# Designing a minibinder for bacterial demethylmenaquinone methyltransferase

Target sequence: MGLKHSYTLISPFYDAVLAAATRAARVRSLAALPQAPARVLLSGVGTGLDLPLLPTQHRYTGIDLTHAMLRRAVPRAAPLDFCCVQGDAQRLPFADGSFDHVVLHLILAVLPNPFACLSETARVLVPGGSVLIFDKFLQPRQWAPVRRLLNPVVSRIATRLDVVFEEVLEQTPQLVLESDQPALAAGWFRRIRLKRV

Starting binder: SDNDADDADPNTITLKFKDENGEPSEKLTLDIPQSPKALQAMYNSFMSMKDFLRAAGVSEARLDRQQAKLEAAKARLQ

All structures and binding effects described here are computed, not measured.

## Round 1: L15M and A56P

The starting binder is the reference, the best design so far. Its strand residue Leu15 rests on target Phe13, and helical Ala56 grazes target Leu184. Is this pair of swaps a predicted upgrade?

No, a downgrade. Met15 reaches target Phe13 and Val17, and Pro56 meets target Ala21, but binder Phe17 and Phe52 both lose target Val17. Proline may distort the helix.

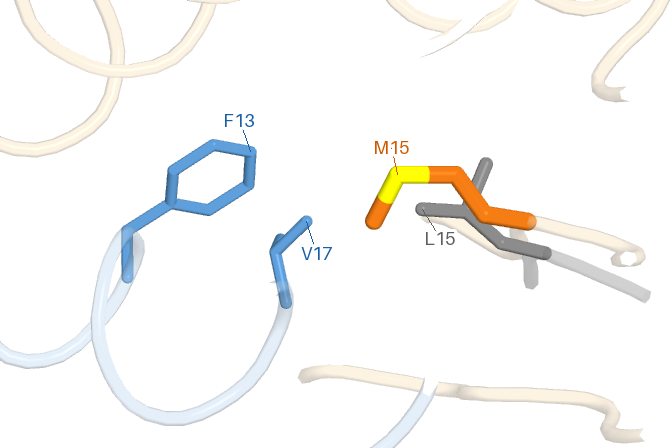
L15M beside target Phe13 and Val17, with the old side chain gray, the new one orange and target residues blue. Each close-up shows one of several predicted models, with close polar atoms joined by dashes; the text counts only contacts that most of the models share.

## Round 2: L15A and F52A

Binder Leu15 touches target Phe13, while helical Phe52 covers target Val17, Ala21, Leu184 and Phe189. True or false: the double alanine variant is expected to outperform the reference.

False, it would underperform. Neither alanine holds a steady contact, although binder Leu30 gains target Ala16. Methyl groups are probably too small to cover these hydrophobic surfaces.

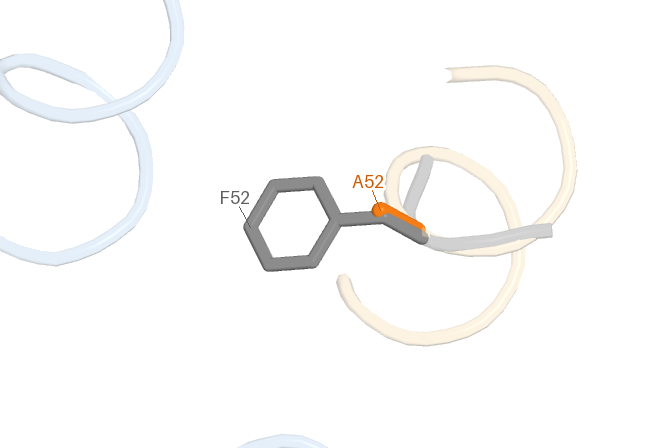
F52A, with the old binder overlaid on the new pose and no target residue near enough to draw.

## Round 3: E20R and L28F

Binder loop residue Glu20 forms salt bridges with target Arg28 and Arg191. Strand residue Leu28 lies against target Ala16, Val17 and Ala20. Do these swaps favor or disfavor the modelled complex?

They strongly disfavor it. Binder Arg20 brings positive charge close to both arginines, likely turning attraction into repulsion. Phe28 keeps leucine's partners, but binder Phe17 and Phe52 slip off target Val17.

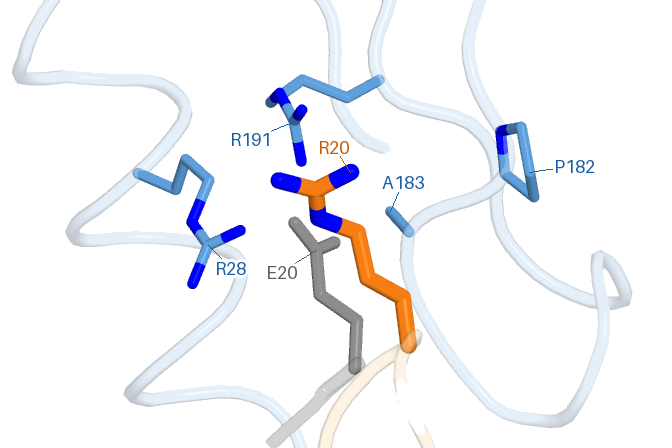
E20R with target Arg28, Pro182, Ala183 and Arg191.

## Round 4: L30M and F46L

Binder Leu30, on a strand, and Phe46, on the helix, both touch target Phe13. Are the swaps tolerated without loss of predicted affinity?

Yes, it is about unchanged. Both new residues keep that contact, and Met30 adds target Ala16. This patch seems to accept different hydrophobic shapes.

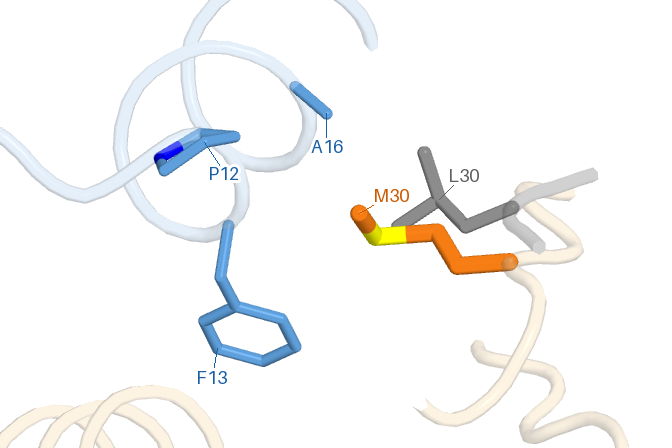
L30M with target Pro12, Phe13 and Ala16.

## Round 5: N3D and M42F

Binder Asn3, in a loop, has no lasting target contact, and helical Met42 leans on target Phe13. Could the swaps cost the binder some of its predicted grip?

No, the grip stays much as before. Asp3 also makes no steady contact, and Phe42 still meets target Phe13. An aromatic ring apparently offers little extra here.

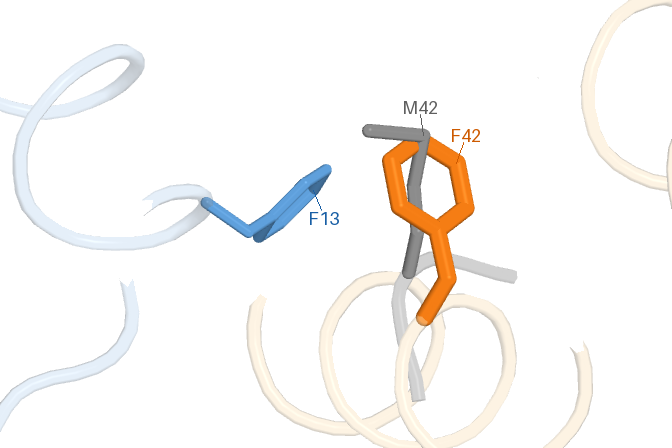
M42F beside target Phe13.

## Round 6: E26D and M42Q

Binder strand residue Glu26 touches target Ala20 and forms a salt bridge with target Arg23, while Met42 contacts target Phe13. Is this pair an upgrade in the model?

Yes, and it becomes the reference. Asp26 and Gln42 keep the same partners, while binder Phe17 loses target Val17 and binder Ser45 loses its hydrogen bond to target Ser11. The contacts do not explain the gain, and neither swap can be credited alone.

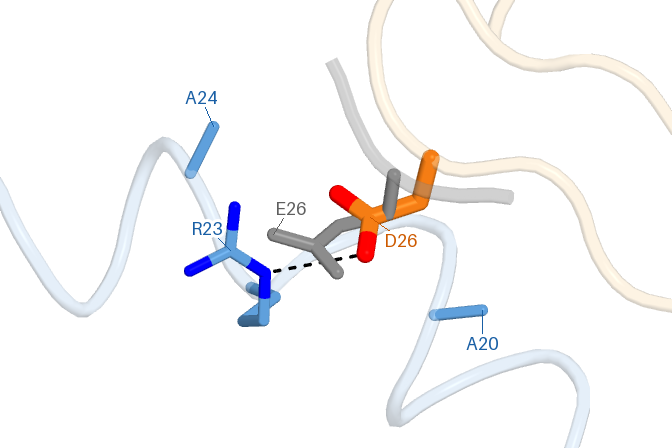
E26D with target Ala20, Arg23 and Ala24.

## Round 7: D26L and L28I

Binder Asp26 touches target Ala20 and pairs with target Arg23. Nearby Leu28 spans target Ala16, Val17 and Ala20. True or false: this variant is predicted to bind better than the reference.

False, it would fall far short. Leu26 keeps only target Ala20, and Ile28 loses target Ala16. Binder Glu20 also loses its bridge to target Arg191. Removing the acid and changing the branching of its neighbor may together unsettle this part of the interface.

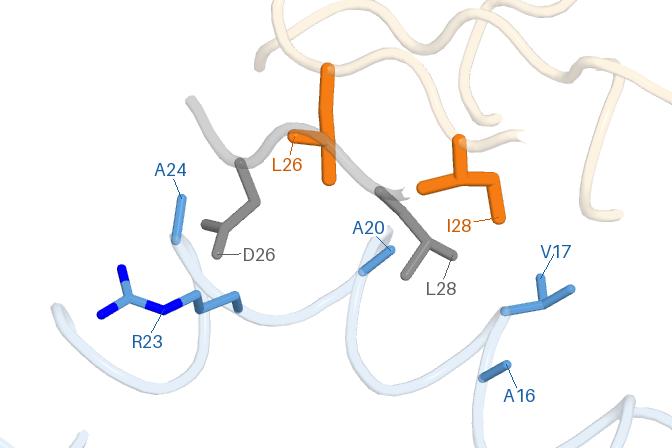
L28I and D26L with target Ala16, Val17, Ala20, Arg23 and Ala24.

## Round 8: S1G and A55E

Binder Ser1 has no steady target contact, and helical Ala55 only brushes target Ala185. Is complex formation predicted to be favored or disfavored by the swaps?

Favored, so both carry forward into the reference. Glu55 forms a salt bridge with target Lys136, makes backbone-to-backbone hydrogen bonds with target Ala185 and Ala186, and lies against target Ala186, Gly187 and Phe189. Binder Phe52 gains target Leu18 and Thr22. Since Gly1 makes no steady contact, anchoring through Glu55 is the likelier cause, though it is not tested alone.

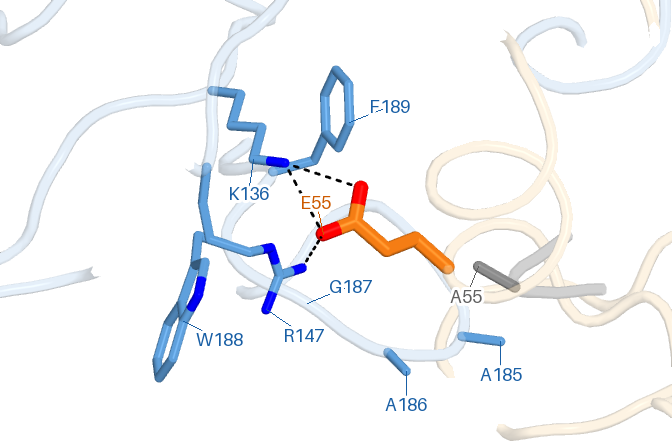
A55E with target Lys136, Arg147 and the stretch from Ala185 to Phe189.

## Round 9: F17K and S45D

Binder strand residue Phe17 covers target Ala20 and Ala21, and helical Ser45 sits against target Phe13. Can both become charged without loss of computed affinity?

No, it drops sharply. No reliable pose emerges, so the new contacts are unknown. Burying charges against nonpolar surfaces is costly, and either swap could be responsible.

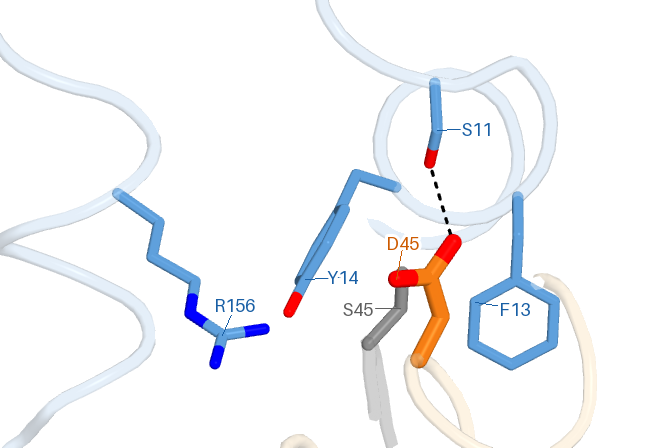
S45D with target Ser11, Phe13, Tyr14 and Arg156.

## Round 10: D26E and A56S

In the current reference, binder Asp26 touches target Arg23 without a salt bridge, and Ala56 skims target Ala21, Leu184 and Ala185. Could these swaps loosen the modelled grip?

No, it holds about steady. Glu26 regains the bridge and the contact with target Ala20, while Ser56 remains as peripheral as alanine. Either acid seems to serve at position 26, and the reference stays.

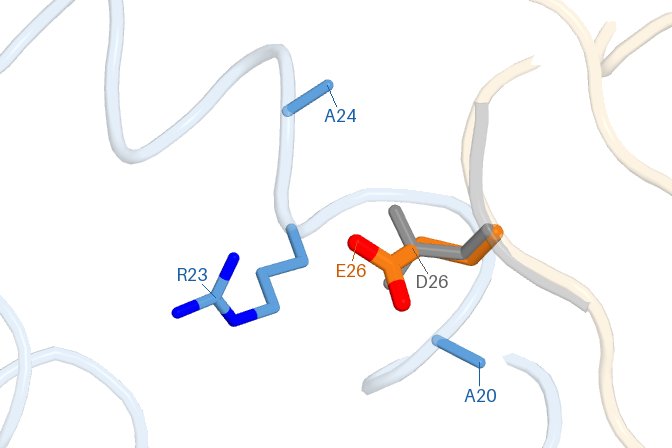
D26E with target Ala20, Arg23 and Ala24.

## Round 11: F17A and A56S

Binder Phe17 rests on target Ala20 and Ala21, while Ala56 lightly touches target Ala21, Leu184 and Ala185. Is this combination an expected upgrade?

No, a large downgrade, with no trustworthy pose. A56S also appears in the neutral round 10, so suspicion falls on F17A. The ring may both cover the target's small alanines and support the binder's own fold.

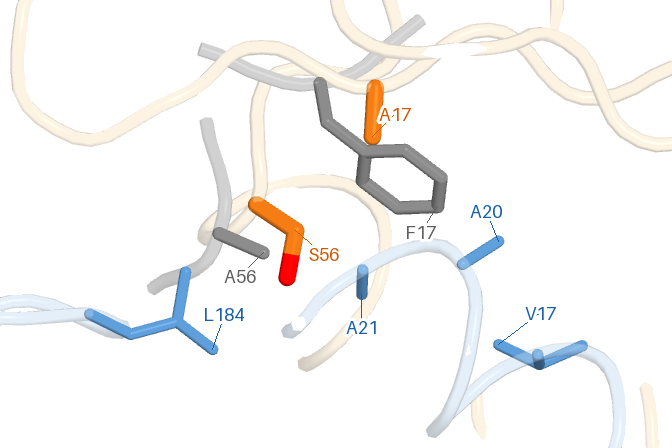
F17A and A56S with target Val17, Ala20, Ala21 and Leu184.

## Round 12: E20M and L28F

Binder Glu20 bridges target Arg28 and Arg191 and touches target Ala183 and Leu184. Binder Leu28 contacts target Ala16, Val17 and Ala20. True or false: this variant would beat the reference in predicted binding.

False, it would do far worse, and its placement is uncertain. Methionine cannot form salt bridges, so this result and round 3 suggest a need for the acid. Both rounds include L28F, however, so the bulkier ring could also be at fault.

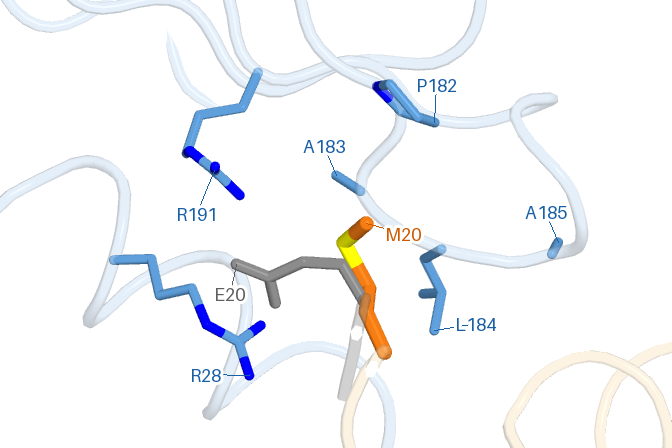
E20M with target Arg28, Pro182 through Ala185, and Arg191.

## Round 13: D26S and F52L

Binder Asp26 lies against target Arg23, and Phe52 spans target Leu18, Ala21, Thr22 and Phe189. Do the swaps favor or disfavor the computed complex?

They disfavor it. Ser26 trades the arginine contact for a hydrogen bond to the backbone of target Ala20, and Leu52 retains only target Phe189. Leucine seems too small to bridge the target's helix and strand, and losing the acid may contribute.

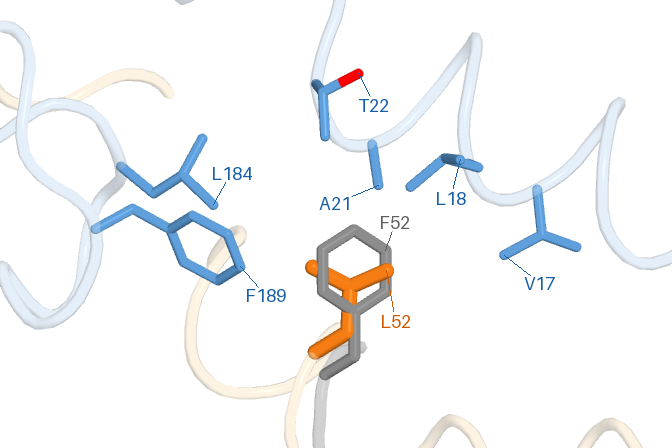
F52L with target Val17, Leu18, Ala21, Thr22, Leu184 and Phe189.

## Round 14: Q42A and E55K

Binder Gln42 touches target Phe13, while Glu55 pairs with target Lys136 and holds the loop around target Ala186. Is predicted affinity preserved through these swaps?

No, much is lost. Ala42 hardly reaches target Phe13. Lys55 lies against target Ala185 and Trp188, without the salt bridge or backbone hydrogen bonds. The charge reversal probably undoes this anchor, though reduced packing at position 42 may also matter.

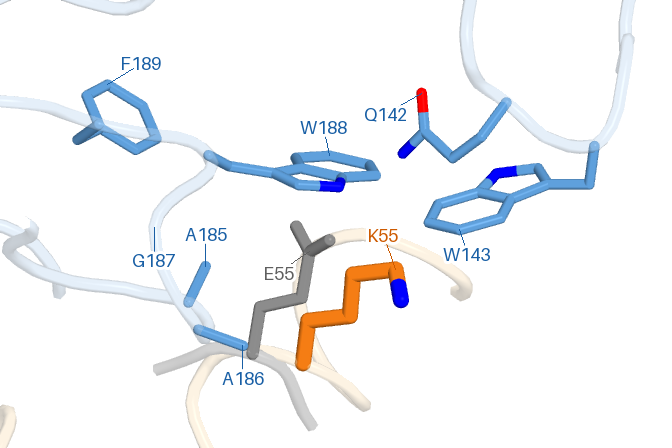
E55K with target Gln142, Trp143 and Ala185 through Phe189.

## Round 15: F17Y and D26P

Binder Phe17 covers target Ala20 and Ala21, and Asp26 contacts target Arg23. Could these swaps weaken the predicted grip?

Yes, it loosens greatly. Tyr17 keeps both contacts and adds a hydrogen bond to the backbone of target Ala20, but Pro26 has no steady partner. Binder Asp19 also loses its salt bridge to target Arg28. Proline may disrupt the strand, although tyrosine's effect cannot be separated out.

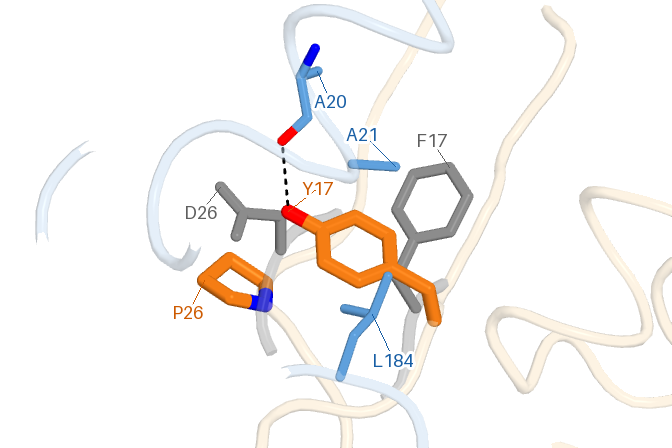
F17Y and D26P with target Ala20, Ala21 and Leu184, the old binder overlaid on the new pose.

## What the predictions favor

The best design comes from round 8 and carries S1G, E26D, M42Q and A55E. It is predicted to bind far better than the start, with a confidently modelled interface.

Final binder: GDNDADDADPNTITLKFKDENGEPSDKLTLDIPQSPKALQAQYNSFMSMKDFLREAGVSEARLDRQQAKLEAAKARLQ

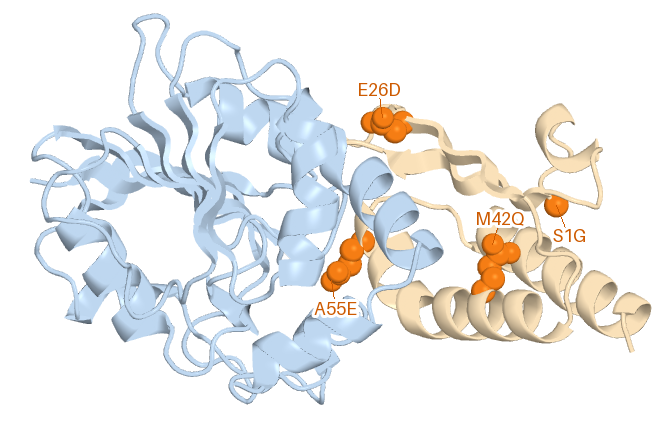
The final complex, with the target pale blue, the binder pale orange and side chains that differ from the start as orange spheres.

Because swaps come in pairs, preferences at single positions are inferences. The predictions favor a hydrophobic center, with binder Phe17 over target Ala20 and Ala21, Leu28 along the same target helix, and Phe52 reaching across to target Phe189. Binder Ile13, Leu30, Gln42, Ser45, Phe46 and Met49 surround target Phe13. That patch appears more forgiving, accepting methionine at 30, leucine at 46 and several sizable side chains at 42.

Around this center, the predictions favor acids facing the target's basic residues: binder Asp19 and Glu20 at target Arg28, Glu20 also at target Arg191, aspartate or glutamate at binder position 26 beside target Arg23, and binder Glu55 at target Lys136. They argue against removing or reversing these charges, shrinking binder Phe17 or Phe52, reshaping Leu28, placing charges against the nonpolar patches, or putting proline into the contacting strand or helix.